# Reshaping a minibinder for FlgN

The target is flagellar protein FlgN from Bacillaceae, possibly a single domain of it: MKSEKLIDTLNKLLALHQSLHKLGTQKTEVIKKGDIEALSSILKDENKHVMAINKLEEERKQQVMRLVSGHAIKGDEPTLTDVIEGLSSEEADKLVSLRDQLYTQLEELKSINTLNQELVYSSLQFVNYSLDLLMPRTQNMNYNKPTNKGQAEPVKRSVFDSKA

The starting design is an 84-residue minibinder: QRVRVRRRHGTGGLSMSAETRAFMRLQLKFAEIIRKKPDHGSDRERYKIIKELEKYREQVEEALEIIEEQDEIFEFVRERLLVI

The site stretches along FlgN's helices. The binder's first helix meets target K32, E118, L119 and F126. Its long second helix follows a mostly hydrophobic track from target L134, past V127, V120 and polar N113, to L106 and L102, with target I36 and L43 alongside.

Every structure and binding effect here is computed, not measured. Each mutant is compared with the parent sequence, the best design so far, and its changes are kept only if it ranks better. Residues are the binder's unless attributed to the target.

## 1. Y56H/Q70Y

In the second helix, Y56 touches target G34, I36 and V127 and hydrogen-bonds to target S123, while Q70 bonds to target N113. The mutant ranks worse. The binder shifts and both bonds disappear, although Y70 reaches target L20, V50 and L109. Histidine may cover too little surface, or tyrosine may be too bulky at 70.

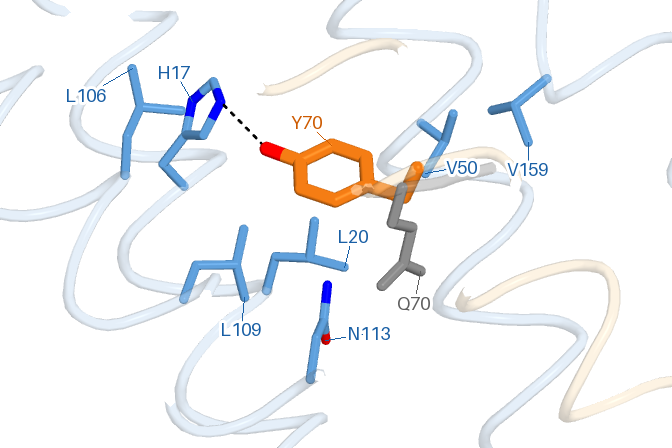
Q70Y near target L20, V50, L109 and N113, with the old side chain gray, the new one orange and target residues blue. Dashes in these pictures mark polar contacts in a single prediction; the description keeps to bonds found in a majority of the models.

## 2. Q27L/R35K

On the first helix, Q27 hydrogen-bonds to target S122 and leans on target F126, and R35 touches target L133. The pair is predicted to be harmless. L27 stays against target F126, while K35 finds no steady partner. Neither the bond nor the arginine's contact seems essential.

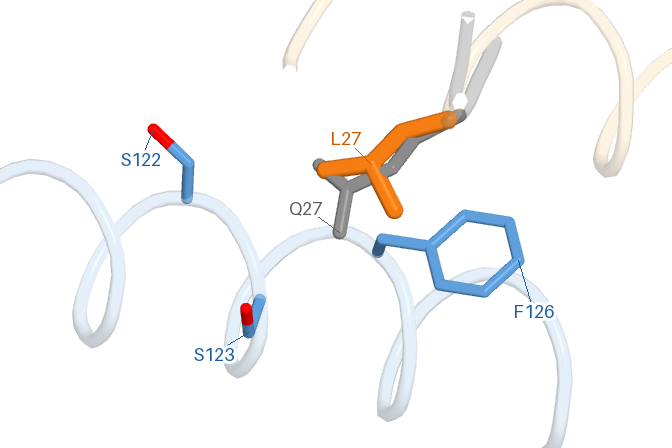
Q27L beside target S122, S123 and F126.

## 3. F23Y/V60W

F23 rests on target I31, K32 and L119, and V60, midway along the second helix, on target V120, S123 and L124. The result is a predicted loss. Y23 bonds to target S123 but leaves target I31 and K32, and W60 spreads onto target I31, G34, I36 and L39. The binder shifts, suggesting that the added bulk disturbs a snug fit.

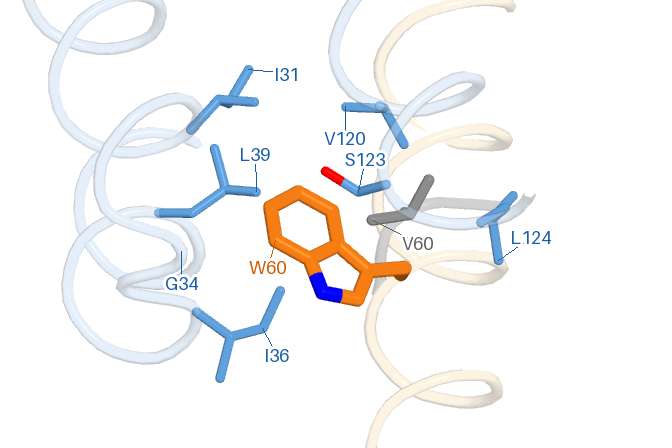
V60W among target I31, I36, L39, V120 and L124.

## 4. L53S/R78W

L53 sits against target V127, S130 and L131. Far along the same helix, R78 touches target Y103 and forms a salt bridge with target E107. This mutant ranks far worse. S53 retains only target L131, W78 moves to target L106, and the shifted binder loses Q70's bond to target N113. Shortening residue 53, removing the charge pair, or both could be responsible.

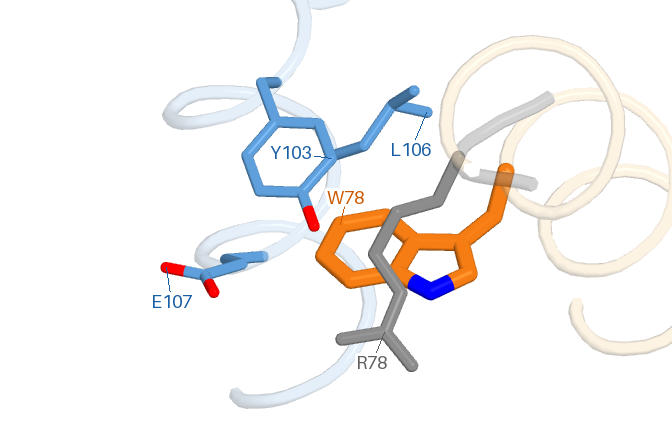
R78W with target Y103, L106 and E107.

## 5. L14A/F30R

Neither L14, in a loop, nor F30, in the first helix, has a lasting target contact. Changing them brings a predicted gain, and both changes enter the parent sequence. A14 stays out of contact, but R30 touches target F126 and hydrogen-bonds to the backbone of target K32, while Q27 loses its bond to target S122. Arginine's long reach is a plausible explanation, though it is not tested alone.

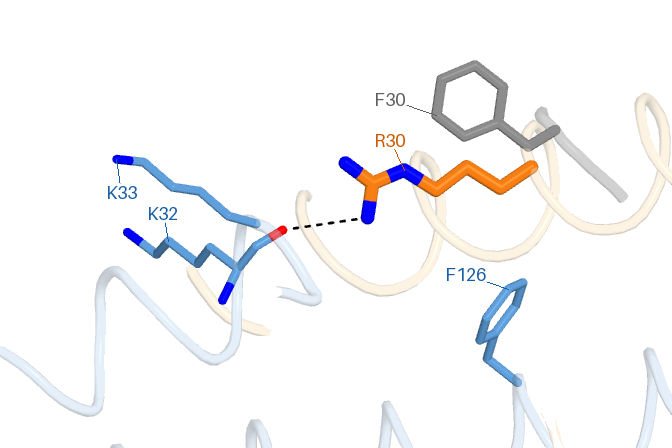
F30R near target K32, K33 and F126.

## 6. M24A/E68D

M24 only grazes target S122 and Q125, as E68 does target Q117. The ranking is essentially unchanged. A24 still brushes target S122, and D68 gains a hydrogen bond to target Q117. Such a peripheral bond may do little more than replace one with water.

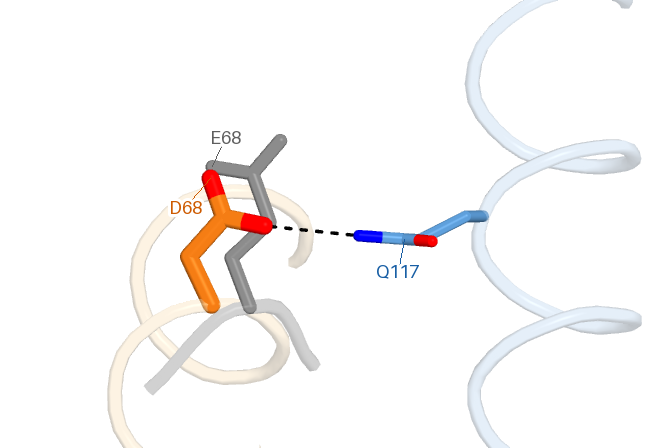
E68D beside target Q117.

## 7. F23H/E54R/L81F

F23 contacts target I31, K32, L119 and S122, E54 meets target L131, and L81 touches target L102. Together the changes are predicted to impair binding. R54 adds target M135 and F81 adds target L10, R60 and L106, but H23 gives up target I31 and S122, and the binder moves. As in mutant 3, a more polar ring at 23 may suit its patch poorly, though the other changes could also contribute.

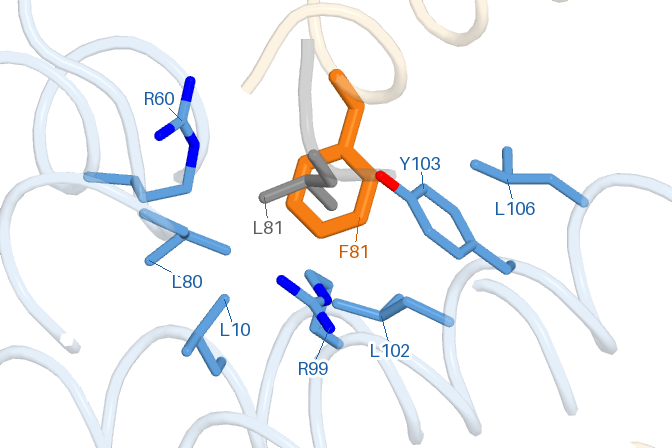
L81F among target L10, R60, L102 and L106.

## 8. Q27L/Q70I

Q27 now bonds to target S123 and touches target F126, while Q70 bonds to target E46 and N113. The pair ranks better and is carried forward. L27 lies against target S122 and F126, and I70 against target L20, E46 and N113. Target N113 finds a new hydrogen-bond partner in I67's backbone. Compact hydrophobic side chains probably fit these spots well. Q27L made little difference in mutant 2, which hints at I70 without isolating it.

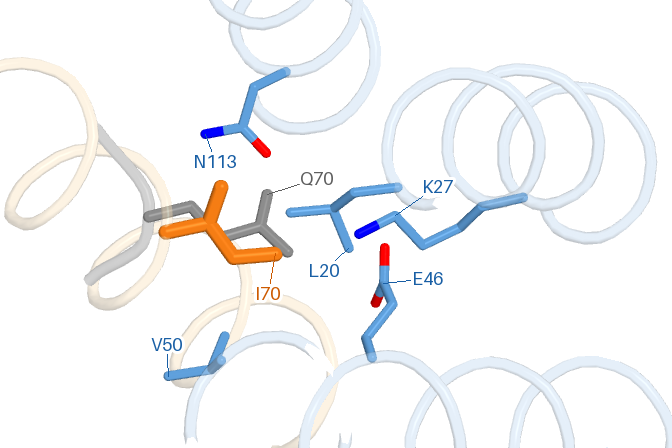
Q70I near target L20, E46 and N113.

## 9. E62A/E75L

E62 lies against target L43, and E75 skims target K110. Predicted binding holds steady. A62 keeps a faint contact with target L43 and L75 has no regular partner, so both glutamates appear dispensable.

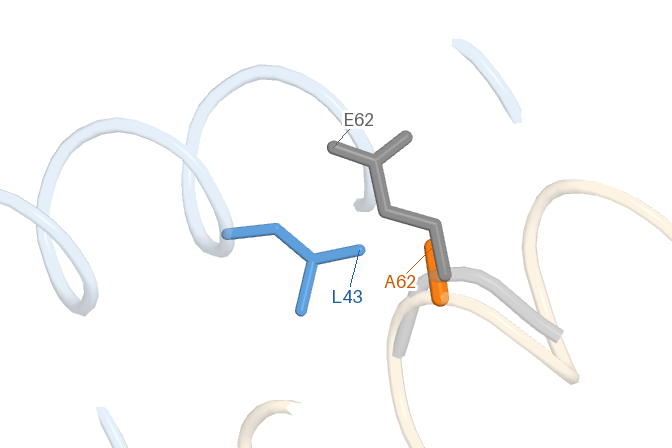
E62A beside target L43.

## 10. H9R/V83G

Both positions are in loops. H9 has no steady partner, and V83 makes a backbone-to-backbone hydrogen bond with target L80. The mutant ranks about level with the parent sequence. R9 remains unengaged, and G83 loses the bond and just brushes target T79. New contacts made by L81 may compensate.

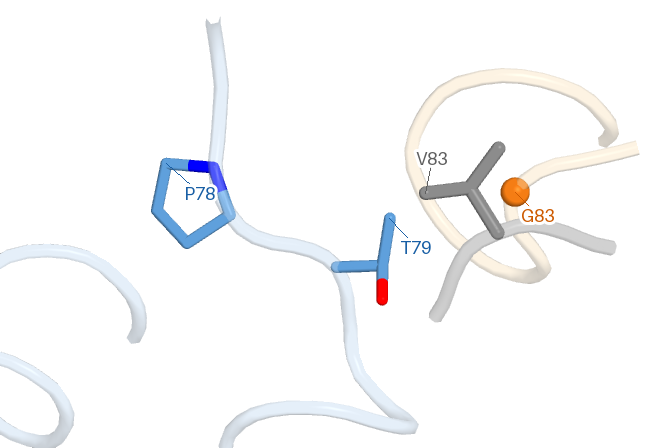
V83G near target P78 and T79.

## 11. A63I/L64F

At the center of the second helix, A63 faces target L39 and L43, and L64 faces target V120 and Y121. The predicted loss is large. I63 trades target L43 for target K27, F64 loses target Y121, and I67's backbone bond to target N113 disappears. This stretch may lack room for larger side chains.

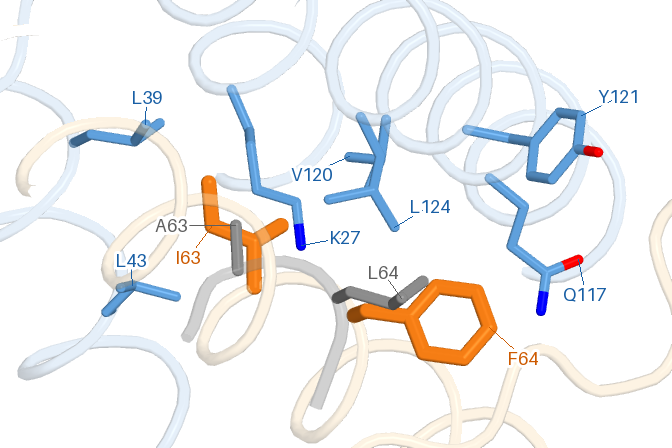
A63I/L64F among target K27, L39, L43, V120 and Y121.

## 12. L53R/Y56F

L53 touches target F126, V127, S130 and L131. Y56 covers target G34, I36 and V127 and bonds to target S123. These changes are predicted to be harmless. R53 keeps target V127 and L131 and bonds to target S130, while F56 preserves the ring's contacts without the bond. Arginine's long stem can apparently stand in for leucine better than serine can, and at 56 the ring seems to matter more than the hydroxyl.

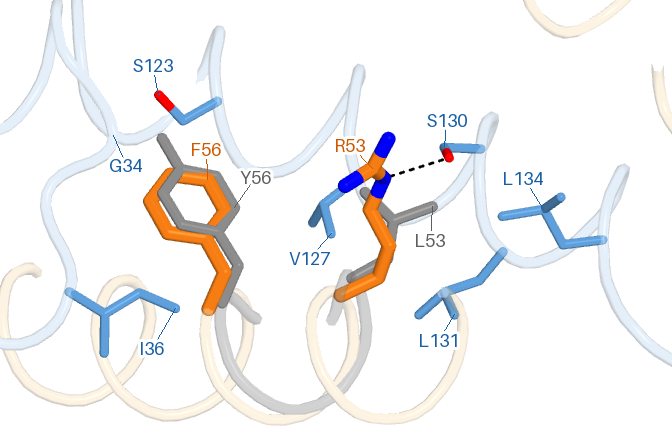
L53R/Y56F with target I36, S123, V127, S130 and L131.

## 13. Q59Y/R80N

Q59 touches target I36 and S40. R80 rests on target K61, close to the like charges of that lysine and target R60. The combination is predicted to be harmful. Y59 keeps the same partners, while N80 drops out of contact. Losing that contact may outweigh any relief from repulsion, or tyrosine may fit poorly at 59.

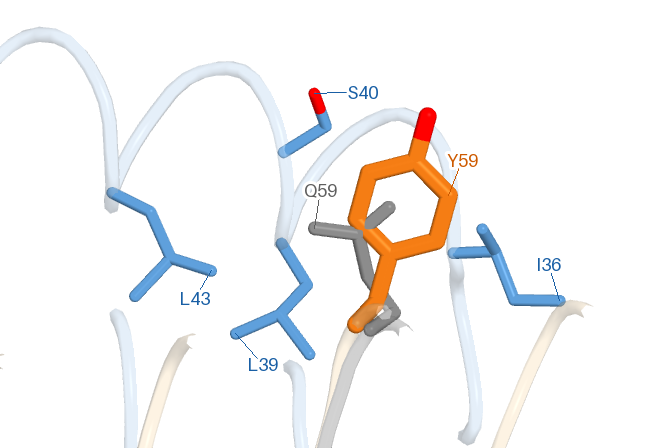
Q59Y near target I36, L39, S40 and L43.

## 14. E62K/E68T

E62 meets target L43, and E68 lightly touches target Q117 and Y121. There is no clear predicted gain or loss. K62 only grazes target L43, and T68 has no steady contact. Tolerance of even a reversed charge suggests again that these positions are peripheral.

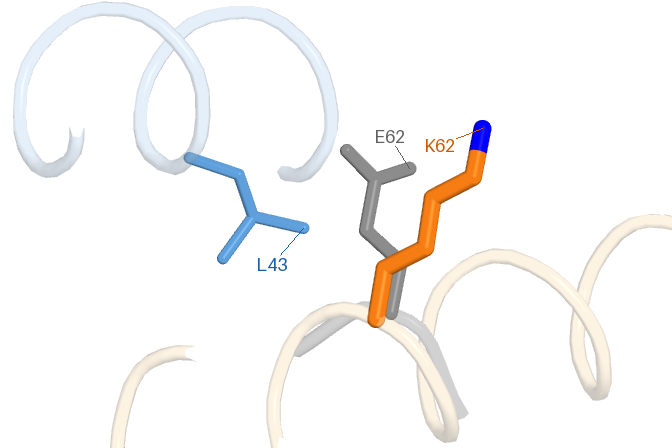
E62K beside target L43.

## 15. E19S/L64F

E19 forms a salt bridge with target K32 and touches target L115, though it sits near the like charge of target E29. L64 contacts target V120 and Y121. The mutant ranks far worse. S19 loses the bridge, and F64 again keeps only target V120. L64F is a likely cause, since mutant 11 shares it, but the missing bridge may also count.

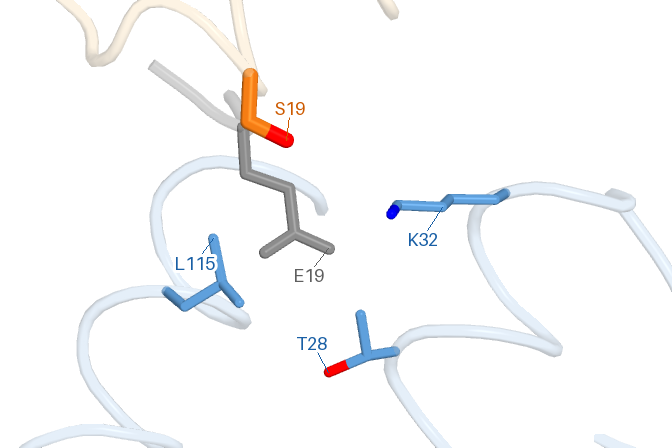
E19S near target T28, K32 and L115.

## 16. A31E/R57K

A31 nestles against target F126 and Y129. R57 touches target V127 and L131 and bonds to target N128. A predicted loss follows. E31 keeps its aromatic neighbors, and K57 keeps the bond but loses target L131. The cost may come from placing a carboxylate against those rings or from lysine's shorter reach.

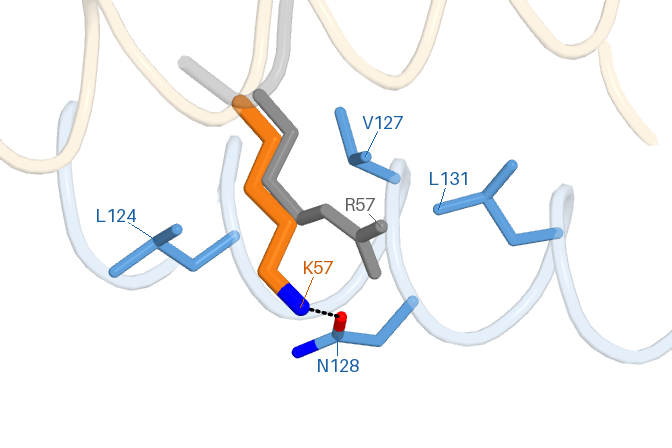
R57K with target L124, V127, N128 and L131.

## 17. P38A/I50L/Q59A

P38, late in the first helix, has no steady target contact. I50 touches target L131, L134 and M135, and Q59 touches target I36 and S40. The trio is predicted to improve binding and is kept. A38 now meets target L133, while L50 retains only target M135 and A59 merely skims its neighbors. The contacts alone do not explain the gain. Alanine and leucine favor helices, so a better-formed backbone is one possibility.

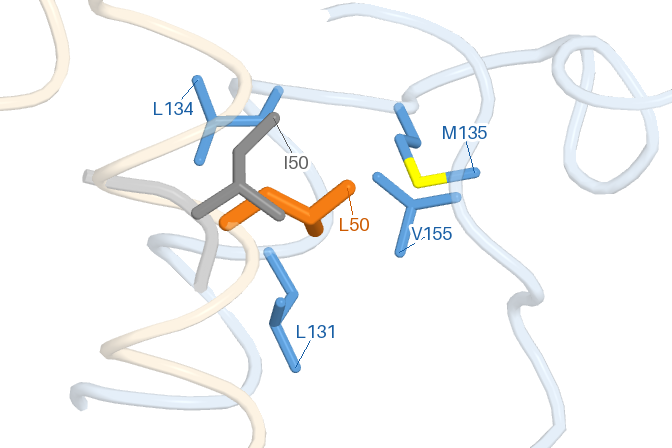
I50L near target L131, L134 and M135.

## The resulting design

Mutant 17 is the overall best. It carries L14A/Q27L/F30R/P38A/I50L/Q59A/Q70I, ranks far better than the start, and has a confidently predicted interface.

Its sequence is: QRVRVRRRHGTGGASMSAETRAFMRLLLKRAEIIRKKADHGSDRERYKILKELEKYREAVEEALEIIEEIDEIFEFVRERLLVI

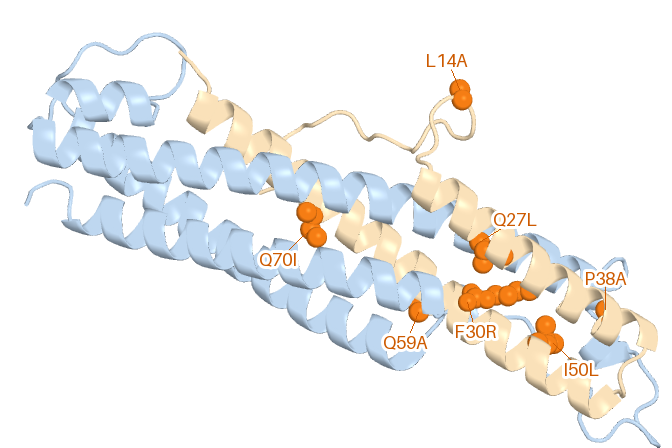
The final complex, with the target pale blue, the binder pale orange and side chains that differ from the start as orange spheres.

## What FlgN wants from a binder

The predictions favor a closely fitted hydrophobic stripe on the second helix, though preferences at single positions are inferred from combined changes. Small to medium side chains suit its center: V60 and L64 against target V120, A63 against target L43, and I70 against target L20. Position 53 seems to need a substantial nonpolar portion, and 56 a six-membered aromatic ring. I67, F74 and V77 extend the stripe but are untested.

On the first helix, the favored set is F23 against target I31 and L119, with L27, R30 and A31 around target F126, R30 also reaching the backbone of target K32, and alanine at 38. The salt bridges from E19 to target K32 and from R78 to target E107 look worth keeping, whereas positions 62 and 68 accept varied side chains.

The predictions argue against extra bulk at 60, 63 and especially 64, tyrosine at 70, a more polar ring at 23, serine at 53 and a negative charge at 31. Large rings often reach more of FlgN, yet every mutant that shifts the binder ranks worse.